# Reshaping a minibinder for a HEPN domain protein

Our target was a Cthe-2314-like HEPN domain-containing protein from Bacteroidota: MQPSARILFNLTGNKSYYLWNGTEIYFSKLRSAYTDILNDKESDYLFFAFTILCASTLEYSLNYTLADYCIAKFGNQGYKAYFESYKGLGFKNKLLMSPFIISNGKYRMNENHSSFKKLEELIVLRNKILHNKELLKEFDCPINGECDNENIYIPIEKTTIEFELPYHDNYIELLTKDSCLSFGNAMGDFKNFIMTPSLCENITDNEMIIRLK

We began with this 92-residue minibinder: SDDDYFKRRPQNPIQVYVQADDKTNDEKIVSVTRMILALREEFYKSYTKEDEQKQLDKLDKIVKDIKDPKERKKALREFIQKVADDMNNDPN

Predicted structure:
């Protein structure tokens, strides 16, 4: 497979740049990991690693696609301001807006499509894995007691306080074979709209993107 | 048209873009022009060493035959842009 690249030669004293298309490398690794999960390869880290690989592949592919679009649309002298603006979008907003941006307004994301919703879940899960700052957990302190109009009092036989503290965040429960396969399948639908436009002739309103006009 | 959804990714291996001005050294323009032609010969199946040599001969004529420095630089800037555009439009 031949590489695909855009080379921006600047001979005016400013820096030159190149944009190398690495999306197939990411998806190749993702397919290998997906196969390992499908074949029940035993490893306690595999679901965790696969989830991160999915999110990394998604984020790289969105940033690459926006950069490639900006260079193609605006050229060597004009692309940078637009790409810097699109690069600054939040991860979910890049996913949501990229069909509209790269199609020059002809398509939009189908927000009701199951694959889009699954990728939103992936982004939330990735953020919890990599950036979890919610370390302090709120709990309802159990108090066994009785009260009248002005006072709360606990009977002598109920002076012991009992409470249960959840052991961990619920996102760990999402690191399963079924979740990983679902994320991988949603990544397949995403790849179809960004990497191989030869399928555009078969796109309908019930696919991951919607034709606006 | 209907074909511009996701703007079909170029099937050619490399797209090149060049920015040069009237202060750019002629030898830098020549060097990068030779580099673009070499990239095309290496990565484009239908572009032969004979095709490359024909362009190198045209480049050499610009350098040797145009004596006025301003006219030479204009010709060099136009030539590198044409070489880049031809490569970017080559279907393979």

At the site, the binder's strand paired with a target strand around Ile7 and Phe9, and its first helix covered target Phe9 and Leu11. An early binder loop reached a hydrophobic patch around target Ile102 and Pro197. Every structure and binding verdict here was computed, not measured.

## Phe6→Tyr, Pro13→Lys and Thr24→Val

The binder's Phe6 occupied that patch, Pro13 paired backbones with target Ala5, and Thr24 hydrogen-bonded to target Leu11. After these substitutions, the binder was predicted to hold on more loosely than the starting design. Tyr6 bonded to the backbone of target Phe193, and Lys13 paired with target Ser4. Val24, lacking a hydroxyl, lost its hydrogen bond, which may have contributed.

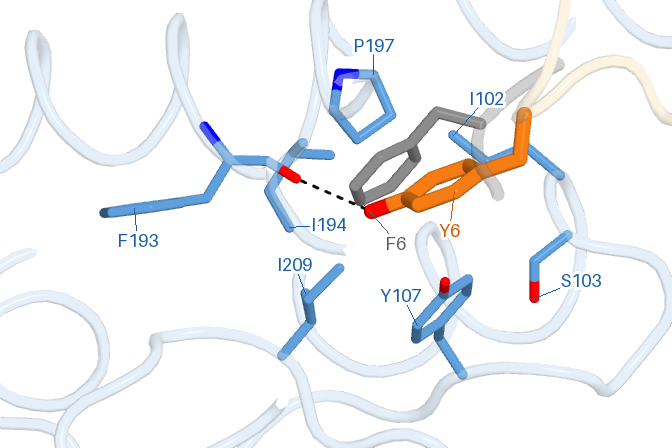
Phe6→Tyr near target Ile102 and Phe193, with the old side chain gray, the new orange and target residues blue. Only one of the repeated predictions is pictured each time, with dashes for its possible hydrogen bonds; some don't hold up in repeat predictions, and the text doesn't count them.

## Tyr5→Leu and Tyr17→Arg

Loop residue Tyr5 touched target Cys200, while strand residue Tyr17 lay against target Arg6, Leu8, Ile71 and Asn76. As a variant of the starting design, this candidate was a far weaker predicted binder. It could not be placed reliably, though arginine beside target Arg6 might have brought charge repulsion.

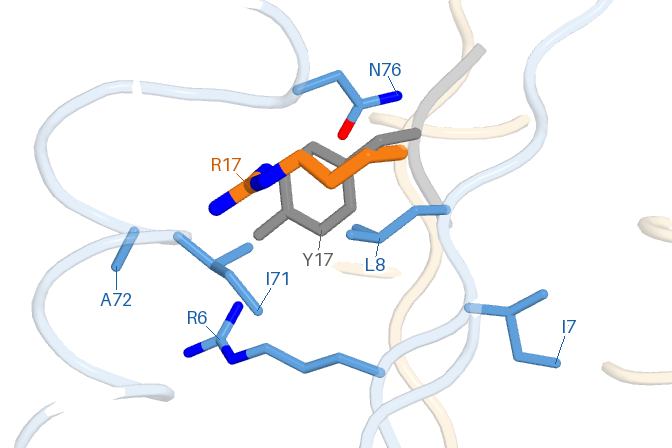
Tyr17→Arg near target Arg6, Leu8 and Ile71.

## Lys7→Glu and Ser31→Ala

Neither Lys7 in the binder's loop nor Ser31 in its first helix had a steady target partner. With these substitutions, the modelled binder gripped better and became the current lead. Glu7 grazed target Lys106 and Ser198, while Ala31 stayed unengaged. A negative charge near lysine might have helped, as might alanine's preference for helices.

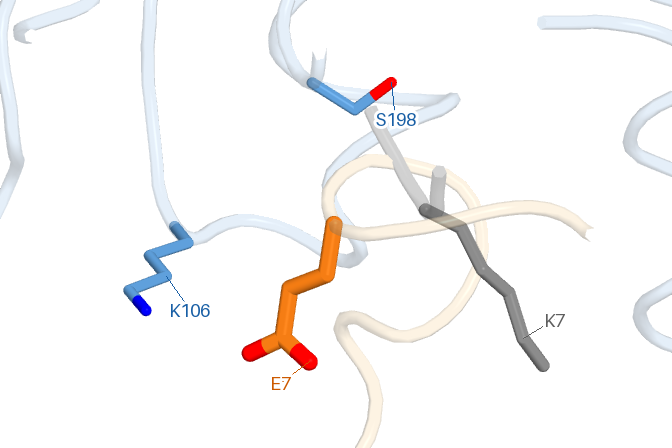
Lys7→Glu near target Lys106 and Ser198.

## Tyr17→Asp, Gln19→Glu and Asp21→Gly

The binder's Tyr17 hydrogen-bonded to target Arg6, Gln19 met target Asn10, Thr12 and Gln77, and Asp21 touched target Thr12. The substitutions left the predicted hold far looser than the current lead's. Backbone pairing survived, but Asp17 lost target Arg6, Leu8 and Ile71, Glu19 lost target Asn10 and Thr12, and Gly21 hardly reached its partner. Pairing apparently needed support from side chains.

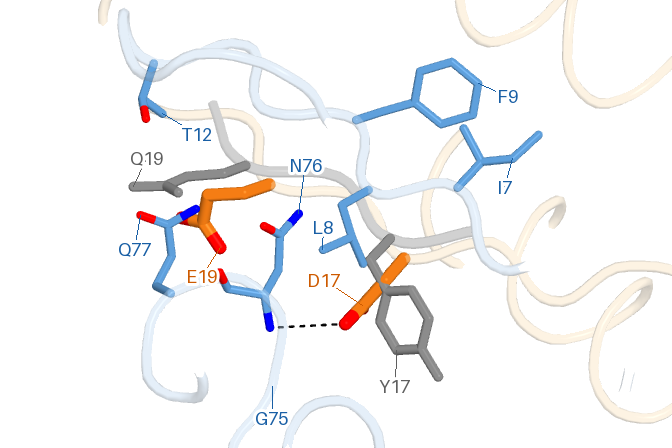
Tyr17→Asp and Gln19→Glu near target Leu8, Asn76 and Gln77.

## Glu7→Ala and Gln19→Leu

Glu7 lay at the edge of target Lys106, and strand residue Gln19 faced polar target Asn10, Thr12 and Gln77. When these substitutions were introduced, the computed complex was weaker. Ala7 made no lasting contact, while Leu19 kept the same neighbors. Either the lost charge or a greasy side chain in polar surroundings could have been responsible.

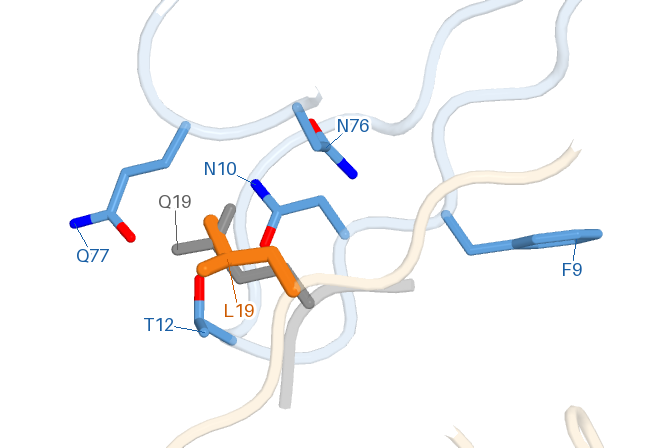
Gln19→Leu near target Asn10, Thr12 and Gln77.

## Gln19→Leu and Thr24→His

The binder's Gln19 and Thr24 both hydrogen-bonded to the backbone of target Leu11. Our model suggested that these substitutions greatly hindered recognition of the target. No dependable arrangement emerged, so contacts could not explain the drop, although histidine may have fitted poorly in threonine's place.

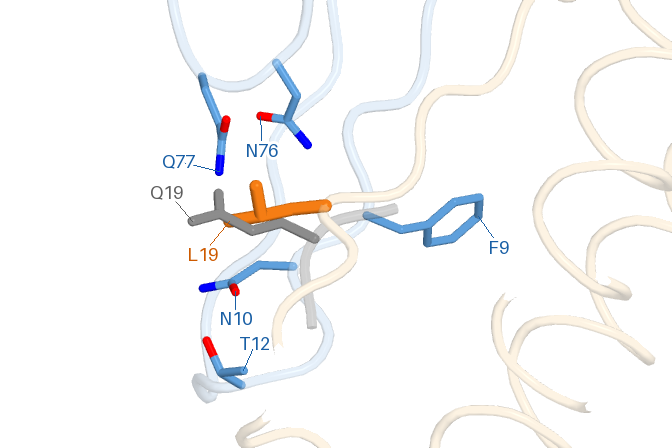
Gln19→Leu beside target Phe9, Asn10 and Gln77.

## Phe6→Tyr and Gln15→Tyr

Phe6 nestled among target Ile102, Tyr107, Pro197 and Ile209, and strand residue Gln15 rested against target Pro3 and Arg6. After both became tyrosine, the binder was predicted to hold on more tightly, making this the current lead.

Tyr6 stayed in the patch and added a hydrogen bond to the backbone of target Phe193. Tyr15 kept the strand pairing and lay against target Arg6, while Glu7 gained a salt bridge to target Lys106. Either tyrosine might have helped, the first through its hydroxyl and the second by offering arginine an aromatic face.

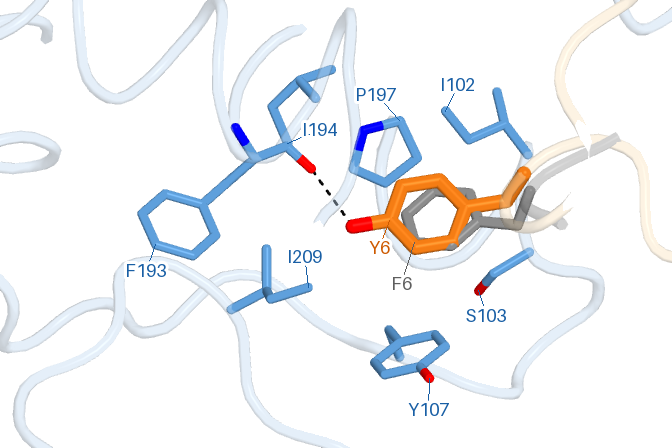
Phe6→Tyr among target Ile102, Tyr107, Phe193 and Pro197.

## Tyr15→Phe and Asp21→Thr

Tyr15 leaned on target Arg6, and loop residue Asp21 on target Thr12. As a variant of the current lead, this candidate was computed to be a much weaker binder. Its placement was uncertain, leaving open whether the missing hydroxyl or the missing charge mattered.

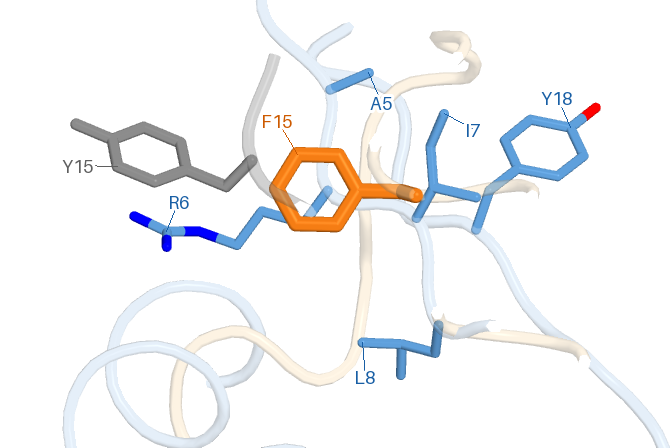
Tyr15→Phe, superimposed on the earlier design, near target Ala5 and Arg6.

## Tyr6→Val, Gln19→Asn and Asp21→His

The binder's Tyr6 filled the hydrophobic patch, Gln19 paired with target Phe9 and Leu11, and Asp21 touched target Thr12. With these substitutions, the predicted grip was far worse. The binder shifted, and Val6 lost the patch. Asn19 traded backbone pairing for other hydrogen bonds, though His21 still met target Thr12. Valine was plausibly too small to anchor the loop, but its effect was not isolated.

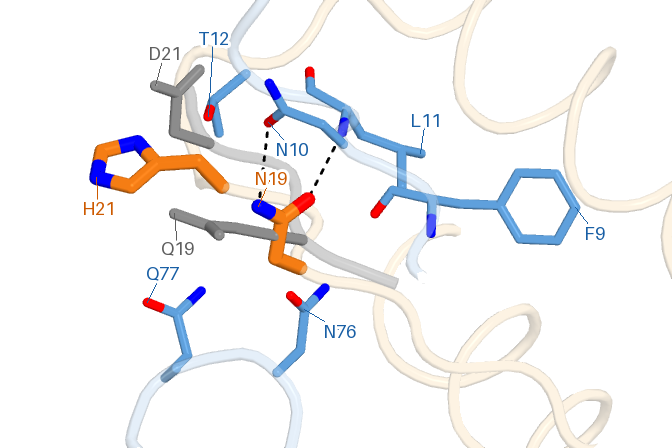
Gln19→Asn and Asp21→His near target Asn10, Leu11 and Thr12.

## Pro10→Glu, Pro13→Thr and Ile29→Tyr

In the loop, Pro10 brushed target Arg6 and Asp68, and Pro13 paired with target Ala5. Helix residue Ile29 just reached target Leu11. The substitutions left the predicted hold about as it was, and the current lead stayed. Glu10 skimmed target Met1 and Gln2, Thr13 paired with target Ser4, and Tyr29 settled against target Leu11. These positions seemed tolerant, unless gains and losses cancelled.

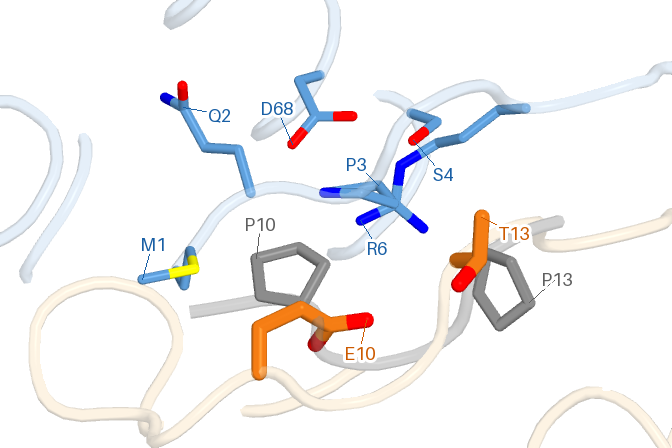
Pro13→Thr and Pro10→Glu near target Met1, Gln2 and Ser4.

## Tyr5→Glu, Tyr17→Phe and Val18→Ile

By now Tyr5 hydrogen-bonded to target Asp68 and touched target Tyr69, Ala72 and Ile102. Tyr17 bonded to target Arg6, and Val18 met target Phe9. When these substitutions were introduced, the modelled complex was far weaker, with no trustworthy geometry. Glu5 might have repelled target Asp68, and Phe17 had no hydroxyl to offer target Arg6.

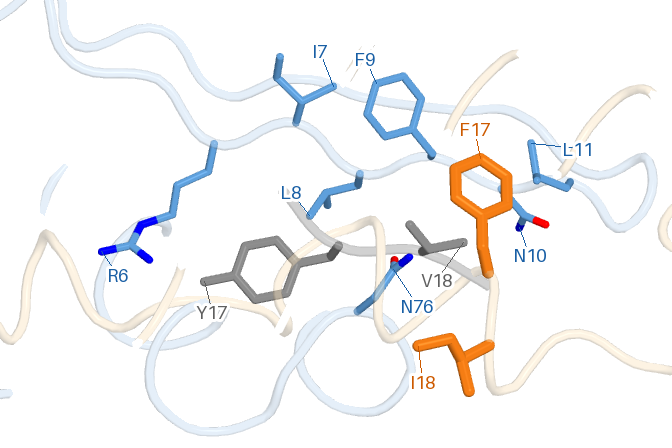
Tyr17→Phe and Val18→Ile, superimposed on the earlier design, near target Arg6 and Phe9.

## Phe43→Asn, Thr48→Ser and Glu52→Leu

Phe43, in the binder's first helix, touched target Gln2. Thr48 in the following loop and Glu52 in the second helix had no regular target partners. Our model suggested that these substitutions enhanced recognition, and this candidate became the current lead. None of the new residues steadily touched the target, but Tyr15 gained target Pro3, and Pro13 switched from target Ala5 to Ser4. The contacts offered no clear explanation, so the benefit may have been indirect.

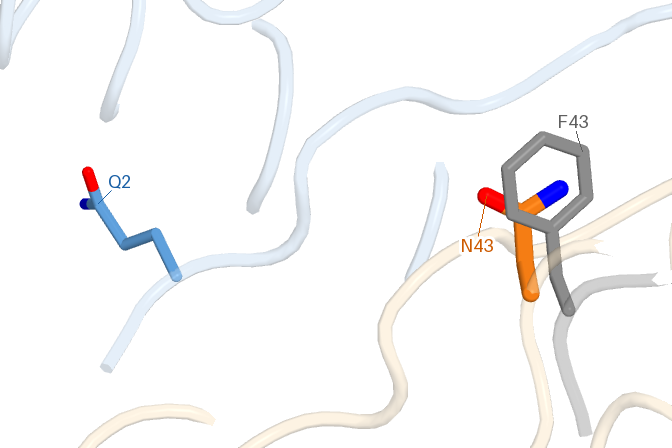
Phe43→Asn shown with target Gln2.

## Asp3→Trp and Val18→Trp

Loop residue Asp3 formed a salt bridge with target Lys73, and Val18 sat against target Phe9. After these substitutions, the binder was expected to hold on far more loosely than the current lead. It shifted, with Trp3 meeting another surface around target Phe27 and Tyr34, Trp18 making only glancing contacts, and Tyr5 leaving target Asp68 and Tyr69. Added bulk or the lost salt bridge may have unseated it.

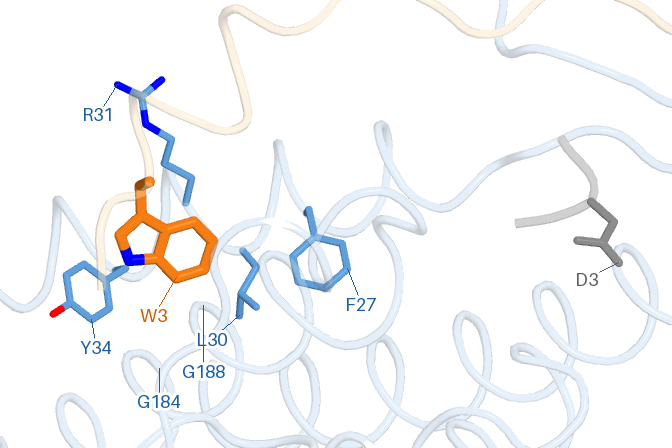
Asp3→Trp, with the binders superimposed, near target Phe27, Arg31 and Tyr34.

## Glu7→Asp and Tyr15→Phe

Glu7 made a salt bridge to target Lys106 and a hydrogen bond to target Tyr107, while Tyr15 covered target Pro3 and Arg6. As a variant of the current lead, this candidate was a far weaker predicted binder. Phe15 kept its contacts, but Asp7 lost both partners, and Tyr6 lost target Ile194 and Ile203. Aspartate was probably too short, although a role for the Tyr15 hydroxyl could not be excluded.

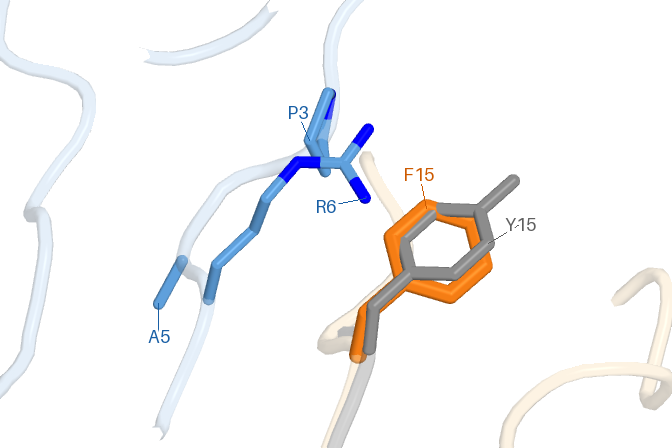
Tyr15→Phe near target Pro3, Ala5 and Arg6.

## Asp3→Thr and Ala20→Gln

Asp3 engaged target Lys73 and Asn104, and Ala20, just past the binder's strand, nestled against target Leu11. With these substitutions, the computed grip was far worse. There was no reliable structure to inspect, but threonine could not form a salt bridge, and glutamine may have crowded target Leu11.

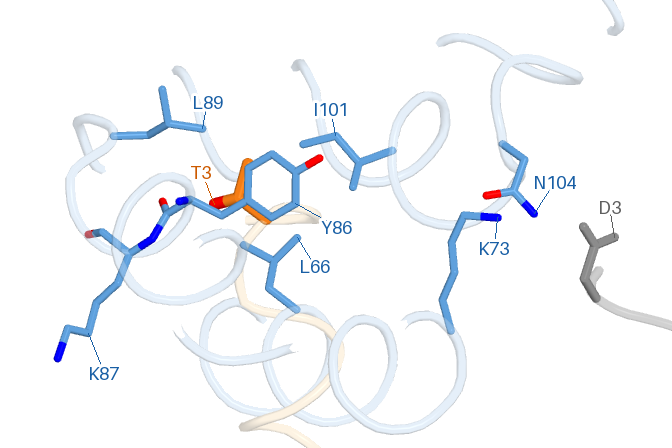
Asp3→Thr, superimposed on the earlier design, near target Lys73 and Asn104.

## What the predictions favored

The best design carried Phe6→Tyr, Lys7→Glu, Gln15→Tyr, Ser31→Ala, Phe43→Asn, Thr48→Ser and Glu52→Leu. Its interface was confidently modelled, and it was predicted to bind far better than the starting design.

Its sequence was: SDDDYYERRPQNPIYVYVQADDKTNDEKIVAVTRMILALREENYKSYSKEDLQKQLDKLDKIVKDIKDPKERKKALREFIQKVADDMNNDPN

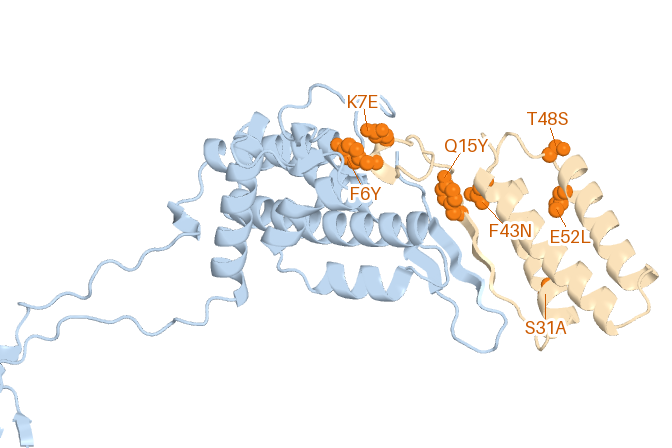
The whole final complex, with the target pale blue, the binder pale orange and side chains that differ from the start as orange spheres.

The predictions favored a paired binder strand with tyrosines at 15 and 17 beside target Arg6, and glutamine at 19 facing polar neighbors. Hydrophobic binder residues at 16, 18, 32, 35 and 36 covered target Phe9, while small Ala20 and hydrogen-bonding Thr24 met target Leu11.

In the binder's early loop, they favored an aromatic ring at 6 for the hydrophobic patch, tyrosine at 5 against target Asp68, and acids that reached the lysines: aspartate at 3 for target Lys73 and glutamate at 7 for target Lys106.

Because substitutions always came in groups, each preference remained an inference. Still, the predictions argued against removing or shortening those acids, shrinking position 6, placing charges at 5 or 17, stripping the hydroxyls from 15 or 17, putting leucine at 19, or adding bulk at 18, 20 or 24.